Target: DUF4240 domain-containing protein, from Bacteria.

Target sequence: MELADFWAIIQAVHDRSAGEMEAKCDRLQAVLAGLSVEEAIAFSQHFDALMDRAYHWPLWGAAYLLQGGCSDDAFSDFRASLISRGQQAYETALADPDAIDTSNFDEEVWFYEGFQYAVTDGVEAAVGFNPPRAQPHPSQPSGEEWQEDQLDQLLPRLAAAF

Starting minibinder sequence: GEEEQAEAQERFIELLFEFAELLEELKELAEEEGLSEEVKEKSYASIRVGWLIKHFRNAPAENAKKRNKILDRMEEVLEEMQ

The predicted pose of the binder on its target:
């Protein structure tokens, strides 16, 4: 399974769930059950790699402003929820977190805990075990670390809106 | 080429979603017949789906005809995706 196949699955699930996260998670798990063992392992590793790439200080700054504070665990929920909205949402958010379109912002949707578990549970159900990661967890976010009092300057559009 | 790869991807996605729909239909029937816990426990890969298919084909049911039609299509879909 190539990364393009991963995103095609994510996009199709997103398009069919009408923004309802519980339905999105249920459908993802049903779709993952149809993958071969090798495809499900590859899906898991693509998801892990995208989660790791999104472990990024500027993106965390955006999440921090949107939620009014953001723990590492809440940032994991944010990153998984962002992936669940598709490749375009993911890539544009990473390229410029301050330009994130917040017109449809919903904290329960954008910080949904269940999506990362739907991936883990769906893959484990398809494979019979929790597959190993292809790369170790990053020890630190990428990009430049910020302090709270810098966010208004670093992310002025989001800071003005939130 | 890229057109052939795009068509193959579209077919793969189509088959995955058909499988997901069939699995949901099967789960609904299993709940009606009191088999829902077994479906949940046996949601593993194609080996687990193969066990589930075999289990349902052998179970007595009022909906045996409808159930076997779903199972036949699930097997066809899995084979085409291979």
């Amino acid at each position: 399974m190539e990364l393009a196949d991963f995103w095609a699955i994510i996009q199709a699930v997103h398009d069919r769930s009408a923004g309802e996260m519980e339905a999105k998670c249920d459908r993802l798990q049903a779709v993952l059950a149809g993958l071969s063992v090798e495809e499900a392992i590859a899906f898991s590793q693509h998801f892990d790699a995208l989660m790791d790439r999104a472990y990024h200080w500027p993106l965390w700054g955006a999440a921090y402003l949107l939620q009014g504070g953001c723990s590492d665990d809440a940032f994991s929920d944010f990153r998984a929820s962002l992936i669940s909205r598709g490749q375009q949402a993911y890539e544009t958010a990473l390229a410029d977190p301050d330009a994130i379109d917040t017109s449809n912002f919903d904290e329960e949707v954008w910080f949904y805990e269940g999506f990362q578990y739907a991936v883990t549970d769906g893959v484990e159900a398809a494979v019979g075990f929790n597959p190993p990661r292809a790369q170790p967890h990053p020890s630190q976010p990428s990009g430049e670390e910020w302090q709270e009092d810098q966010l208004d300057q670093l992310l002025p559009r989001l800071a003005a809106a939130f | 080429g890229e057109e052939e790869q795009a068509e193959a991807q579209e077919r793969f996605i189509e088959l995955l979603f058909e499988f997901a729909e069939l699995l949901e239909e099967l789960k609904e029937l299993a709940e009606e017949e009191g088999l829902s816990e077994e479906v949940k426990e046996k949601s593993y890969a194609s080996i687990r789906v193969g066990w589930l298919i075999k289990h349902f084909r052998n179970a007595p049911a009022e909906n045996a005809k409808k159930r076997n039609k779903i199972l036949d299509r699930m097997e066809e879909v899995l084979e085409e995706m291979q």

Every structure and binding effect described here was computed rather than measured.

## Mutant 1: positions 9, 13 and 43

Gln9→Tyr/Ile13→Thr/Ser43→Ile was a far poorer predicted binder than the starting design, which remained the template for further replacements. In the template's first helix, Gln9 hydrogen-bonded to target Asp5 and the backbone of Ala4, while Ile13 rested against target Ala8 and Ile9. Binder Ser43, in the second helix, only grazed target Ala125. The mutant could not be placed reliably. Lost hydrogen bonds or a smaller, more polar residue at 13 may have contributed.

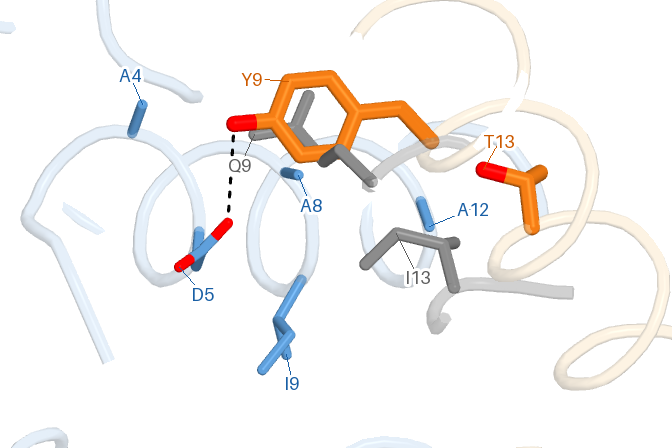
Gln9→Tyr/Ile13→Thr, with old side chains in gray, new ones in orange, and target Ala4, Asp5, Ala8, Ile9 and Ala12 in blue. Each close-up shows one of several predicted models, with close polar atoms joined by dashes; the text follows the consensus of the predictions, so the two can differ.

## Mutant 2: positions 9 and 17

With Gln9→Ser/Phe17→Trp, the design was expected to be a much weaker binder, and the template stood. Binder Phe17, midway along the first helix, had lain against target Ala12, Val13, Arg16, Arg27 and Val31. No dependable complex emerged. Tryptophan may have been too bulky for that site, and serine too short to reproduce glutamine's hydrogen bonds.

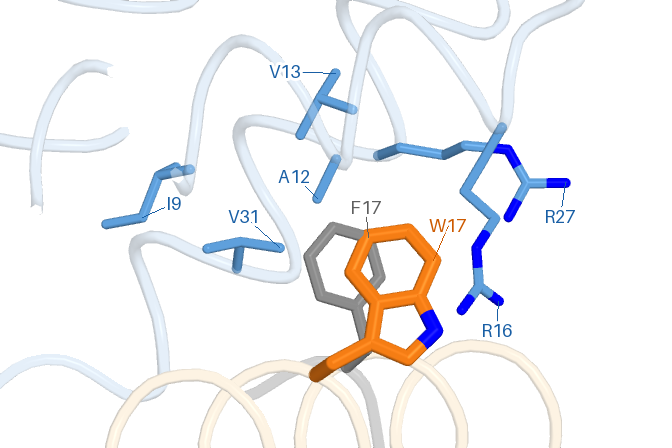
Phe17→Trp among target Ala12, Val13, Arg16, Arg27 and Val31.

## Mutant 3: positions 17 and 24

Phe17→Ile/Glu24→Trp gave a far poorer predicted binder and was dropped. Binder Glu24, farther along the first helix, had made no lasting contact, and the mutant's placement was uncertain. Isoleucine kept position 17 hydrophobic, but its short, β-branched shape may have fitted badly. The added tryptophan could also have been responsible.

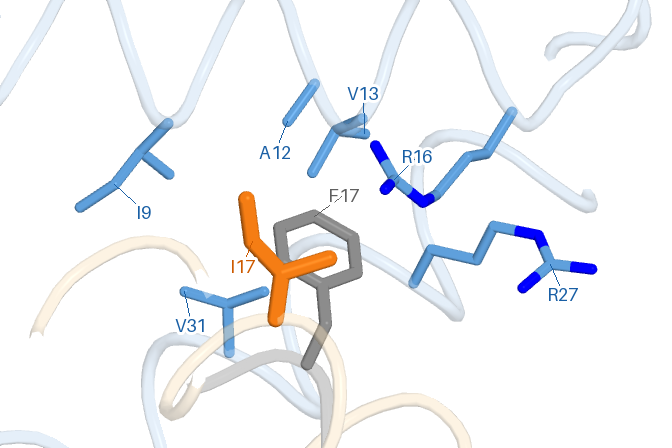
Phe17→Ile beside target Ala12, Val13, Arg16, Arg27 and Val31.

## Mutant 4: positions 9, 17 and 46

Gln9→Arg/Phe17→Met/Ser46→Ala was a better predicted binder and became the template. Binder Arg9 traded glutamine's hydrogen bonds for a salt bridge to target Asp5 and lay along Ala4 and Ala8. Binder Met17 retained target Ala12, Arg16 and Val31 but gave up Val13 and Arg27, and that arginine now formed a salt bridge with binder Glu24. Ala46, in a binder loop, brushed target Ala125. Charge pairing and methionine's flexibility plausibly helped, though no single replacement could be credited.

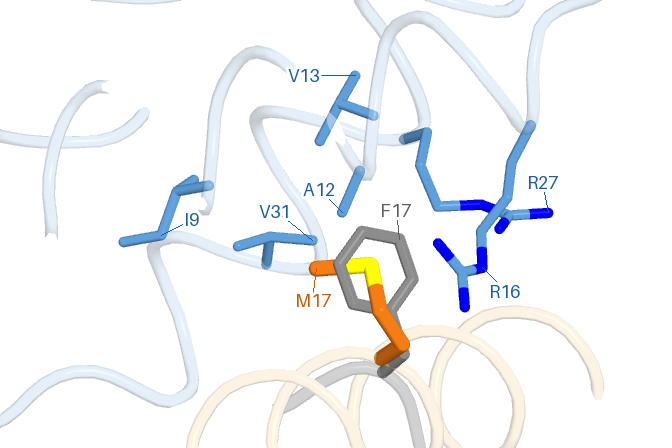
Phe17→Met with target Ala12, Val13, Arg16, Arg27 and Val31.

## Mutant 5: positions 23, 43 and 49

Leu23→Arg/Ser43→Met/Val49→Pro was expected to be a weaker binder than the new template and was not kept. In the first helix, Leu23 had covered target Ala30, whereas arginine leaned on Ala33. Binder Phe19 lost its own contact with target Ala33, and binder Glu24 lost its salt bridge to target Arg27, suggesting that the longer side chain disturbed its neighbors. Contacts at 43 and 49 were unchanged, although proline could have strained the third helix.

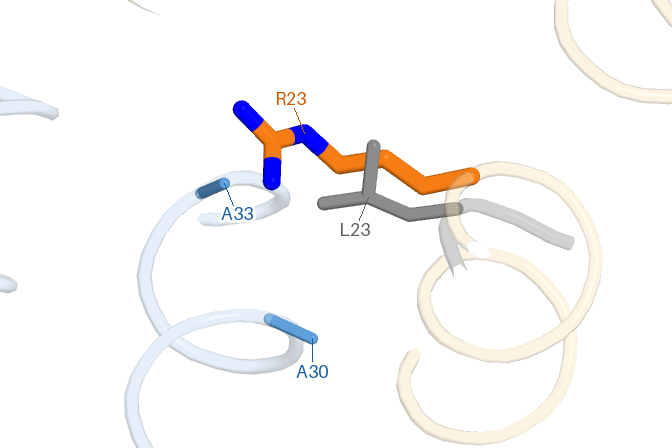
Leu23→Arg next to target Ala30 and Ala33.

## Mutant 6: positions 17 and 19

Met17→Asp/Phe19→Leu produced a much poorer predicted binder, leaving the template unchanged. Binder Met17 had met target Ala12, Arg16 and Val31, and Phe19 had covered target Ala33 and Gly34. The mutant had no trustworthy binding geometry. Burying a carboxylate among nonpolar groups was probably costly even with arginine nearby, and leucine lacked the flat ring that can lie over a glycine.

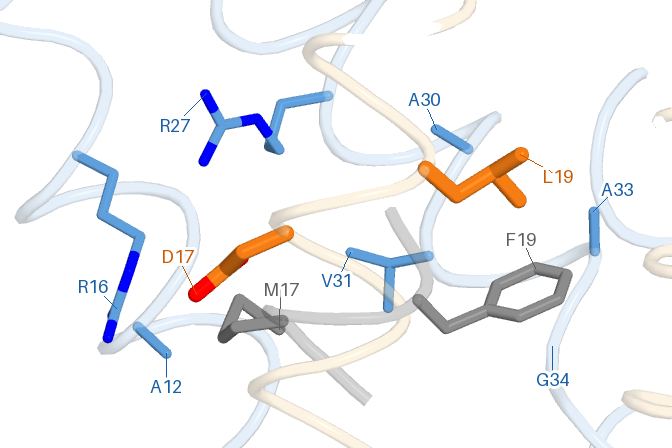
Met17→Asp/Phe19→Leu laid onto the template's pose, with target Ala12, Arg16, Val31, Ala33 and Gly34.

## Mutant 7: positions 16, 19 and 48

The Leu16→Lys/Phe19→Leu/Arg48→Gln mutant was expected to be a far weaker binder and was discarded. Binder Leu16 had sat at the center of the interface, among target Ile9, Val31, Gly34 and Leu35, while Arg48 in the third helix had no stable target partner. No convincing complex was obtained. A charge in that hydrophobic patch was a likely cause, but the Phe19 ring had again been removed as well.

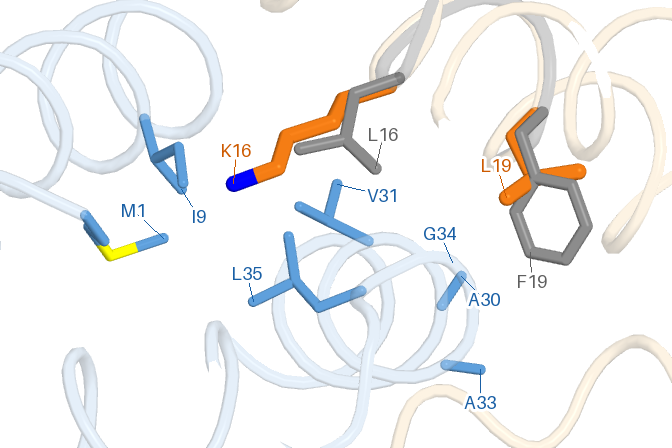
Leu16→Lys/Phe19→Leu superposed on the template's pose, with target Ile9, Val31, Ala33, Gly34 and Leu35.

## Mutant 8: positions 9, 13 and 46

Arg9→Gln/Ile13→Glu/Ala46→Ser was a far poorer predicted binder, so the template stayed. Its position on the target was unresolved. The replacements at 9 and 46 restored residues that the starting design had accommodated, which cast suspicion on Glu13. It would have put a charge against nonpolar target Ala8 and Ile9, where isoleucine had been a natural match.

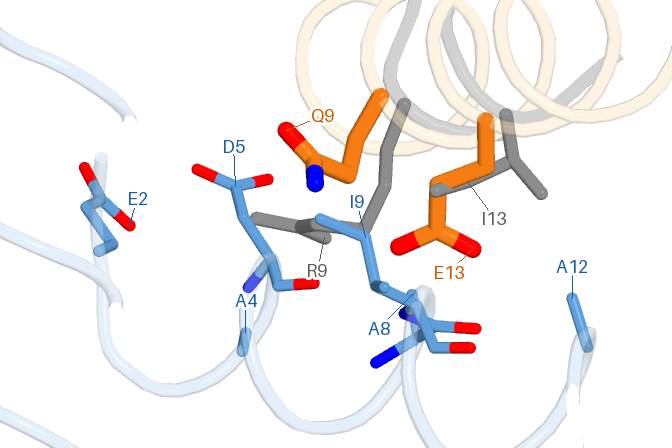
Arg9→Gln/Ile13→Glu overlaid on the template's pose, with target Ala4, Asp5, Ala8 and Ile9.

## Mutant 9: positions 9 and 53

Arg9→Gln/Ile53→Val was a roughly equivalent predicted binder and did not displace the template. Binder Gln9 recovered its hydrogen bonds to target Asp5 and the Ala4 backbone in place of the salt bridge. Position 53, in the third helix, stayed out of the interface. Elsewhere, binder Glu21 paired with target Arg27, binder Glu24 reached target Ala30, and binder Ile47 left target Gly128. Either glutamine or arginine thus seemed workable at 9, strengthening the case against Glu13 in the previous mutant.

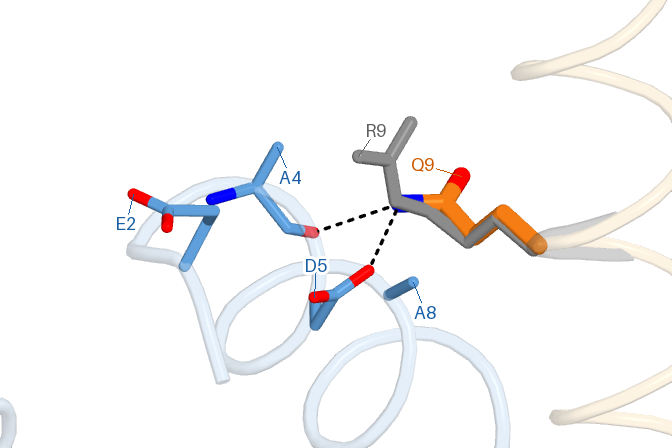
Arg9→Gln facing target Glu2, Ala4, Asp5 and Ala8.

## Mutant 10: positions 9, 13 and 47

Arg9→Lys/Ile13→Phe/Ile47→Leu was expected to be a weaker binder and was set aside. Binder Lys9 kept the salt bridge to target Asp5 but lacked arginine's packing. Phe13 extended beyond target Ala8 and Ile9 to Ala12, which binder Met17 no longer reached, so the ring may have crowded its neighbor. In the binder loop, Leu47 only skimmed target residues Ala125 to Gly128, where isoleucine had rested on Gly128.

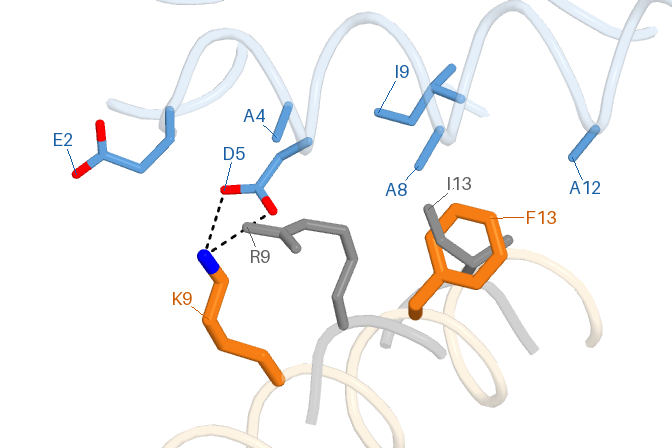
Arg9→Lys/Ile13→Phe alongside target Ala4, Asp5, Ala8, Ile9 and Ala12.

## Mutant 11: positions 9 and 19

Arg9→His/Phe19→Tyr made a much poorer predicted binder, and neither replacement was retained. No reliable arrangement of the two chains was found. Histidine, shorter and mostly uncharged, may have failed to engage target Asp5. Tyrosine preserved the ring at 19 but added a hydroxyl that perhaps had no room or partner near target Ala33 and Gly34.

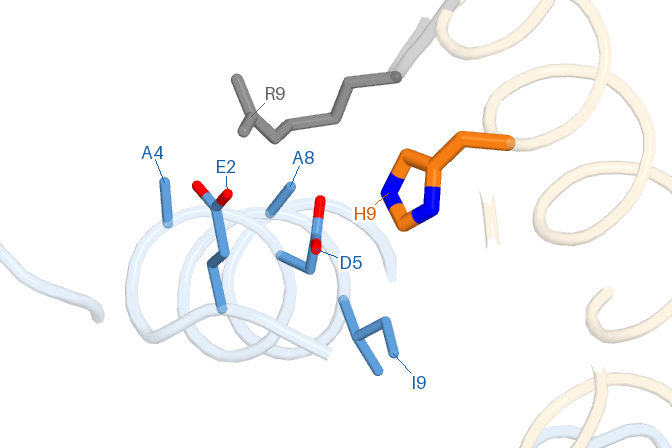
Arg9→His placed on the template's pose, with target Glu2, Ala4, Asp5, Ala8 and Ile9.

## Mutant 12: positions 23, 47 and 48

With Leu23→Ile/Ile47→Lys/Arg48→Met, a far weaker binder was expected, and the template held. Binder Ile23 made only glancing contact with target Ala30, Lys47 lost target Gly128, and position 48 remained uninvolved. Binder Ala20 also parted from target Val31, and binder Glu24 from target Arg27. Since the Gly128 contact had been lost without evident cost in mutant 9, looser seating of the first helix around the β-branched Ile23 was a plausible, though unisolated, cause.

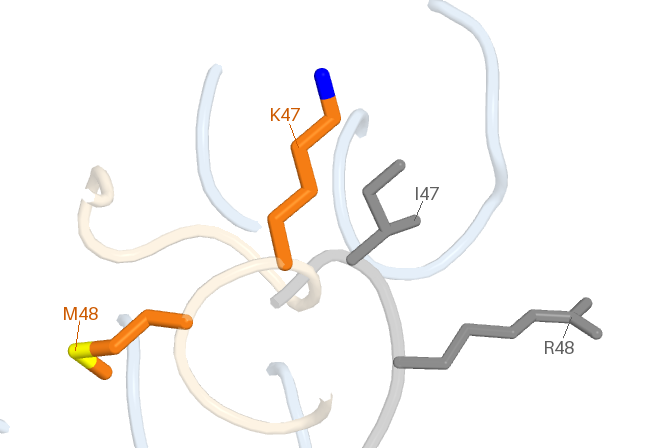
Ile47→Lys/Arg48→Met, with the template laid onto the mutant's pose and no target residue near enough to draw.

## Mutant 13: positions 24, 33 and 64

Glu24→Met/Glu33→Asp/Ala64→Pro was expected to be a stronger binder, and all three replacements entered the template. Binder Met24 gave up the salt bridge but lay against both target Arg27 and Ala30. Binder Glu21 took over the pairing with Arg27, and Met17 gained target Val13. The interface therefore appeared to add nonpolar contact while keeping a partner for the arginine's charge. Binder Asp33 in the first helix and Pro64 in the fourth had no persistent target contacts, although indirect effects remained possible.

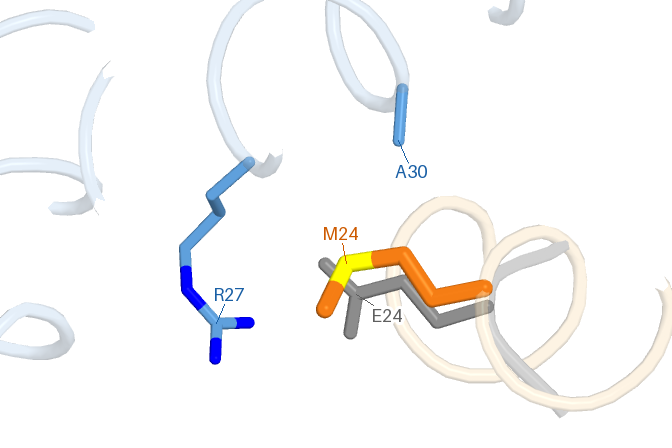
Glu24→Met beside target Arg27 and Ala30.

## Mutant 14: positions 20 and 21

Ala20→Ile/Glu21→Asp was a far poorer predicted binder than the updated template and went no further. Binder Ala20 had nestled against target Ala30 and Val31, next to the salt bridge from Glu21 to target Arg27. The mutant could not be positioned with any certainty. Isoleucine may have wedged the helices apart, and the shorter aspartate may have fallen short of the arginine.

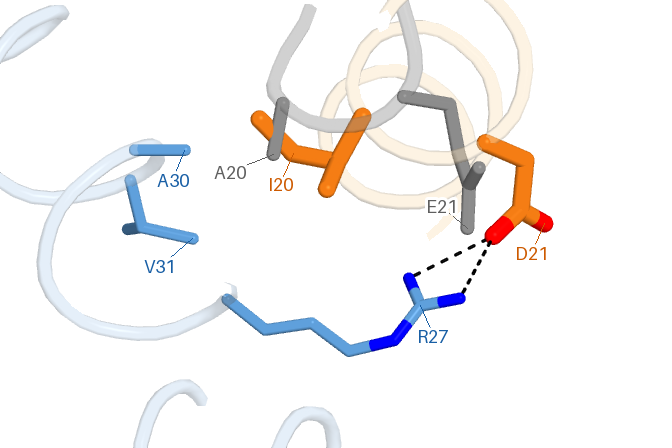
Ala20→Ile/Glu21→Asp opposite target Arg27, Ala30 and Val31.

## Mutant 15: positions 44 and 47

Tyr44→Lys/Ile47→Gly yielded a better predicted binder, which became the template. Binder position 44, in the second helix, had no consistent target contact just before or after this replacement, and loop position 47 only brushed target Ala126 in both cases. The contacts did not explain the gain. Removing exposed hydrophobic side chains or freeing the loop might have helped.

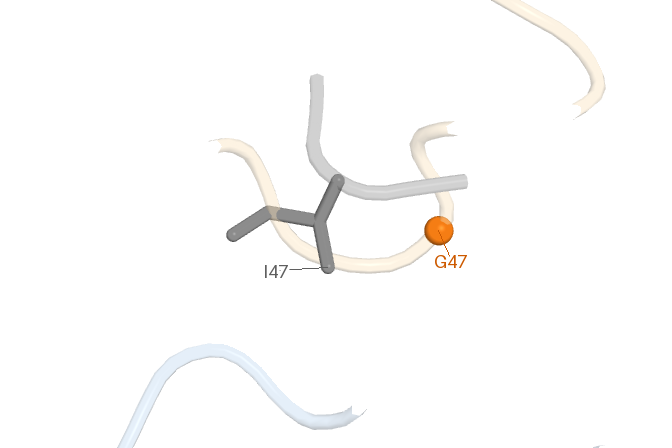
Ile47→Gly, with the preceding template superposed on the mutant's pose and no target residue within drawing range.

## Mutant 16: positions 17 and 81

Met17→Asp/Met81→Tyr was expected to be a much weaker binder and was rejected. The binder adopted a different pose, in which Asp17 held none of methionine's contacts with target Ala12, Val13, Arg16 and Val31. In the fourth helix, Tyr81 lost the faint contact that Met81 had made with target Gly34. Aspartate at 17 had now fared badly with two different companions, suggesting that this site disfavored a short, charged residue.

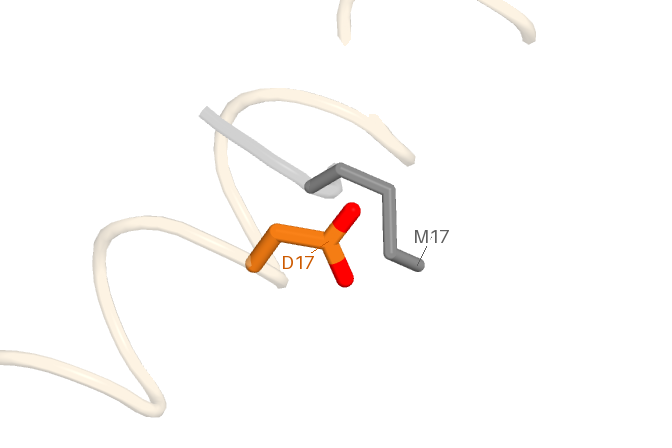
Met17→Asp, with the template overlaid on the mutant's pose and no target residue close enough to show.

## The resulting design

Mutant 15 was the best overall, a far better predicted binder than the starting design, with a confidently modelled interface. It carried Gln9→Arg/Phe17→Met/Glu24→Met/Glu33→Asp/Tyr44→Lys/Ser46→Ala/Ile47→Gly/Ala64→Pro.

Final sequence: GEEEQAEARERFIELLMEFAELLMELKELAEEDGLSEEVKEKSKAAGRVGWLIKHFRNAPAENPKKRNKILDRMEEVLEEMQ

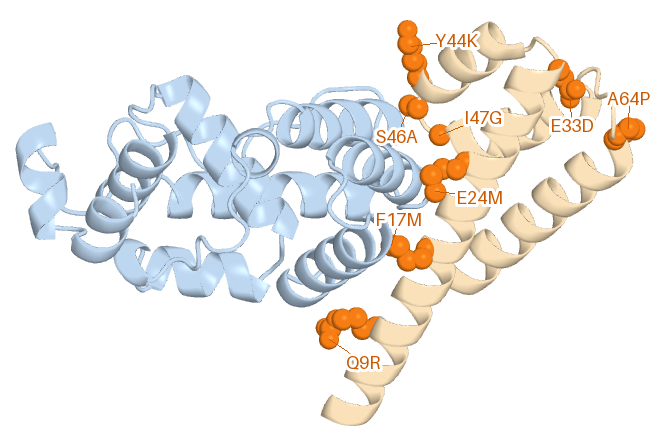
The whole final complex, with the target in pale blue, the binder in pale orange, and side chains that differ from the start as orange spheres.

## What the predictions favored

The predictions favored a binder whose first helix laid a mostly nonpolar face across the target helices bearing Ile9 and Val31. At its center, Leu16 met target Ile9, Val31, Gly34 and Leu35, Ile13 met target Ala8 and Ile9, and flexible Met17 reached target Ala12, Val13, Arg16 and Val31. Around them, Phe19 covered target Ala33 and Gly34, small Ala20 fitted against target Ala30 and Val31, and Leu23 and Met24 closed over target Ala30. Binder Phe12, never varied, rested on target Leu35 and Glu39, while loop residue Ala46 added a peripheral contact with target Gly128.

Polar partners flanked this face: arginine or glutamine at 9 for target Asp5, and glutamate at 21 for target Arg27.

Because every mutant combined replacements, the warnings were inferences. The predictions argued most clearly against charge at binder positions 13, 16 and 17. They also disfavored designs with threonine or phenylalanine at 13, tryptophan or isoleucine at 17, leucine or tyrosine at 19, a bulkier 20 alongside a shorter 21, or arginine or isoleucine at 23.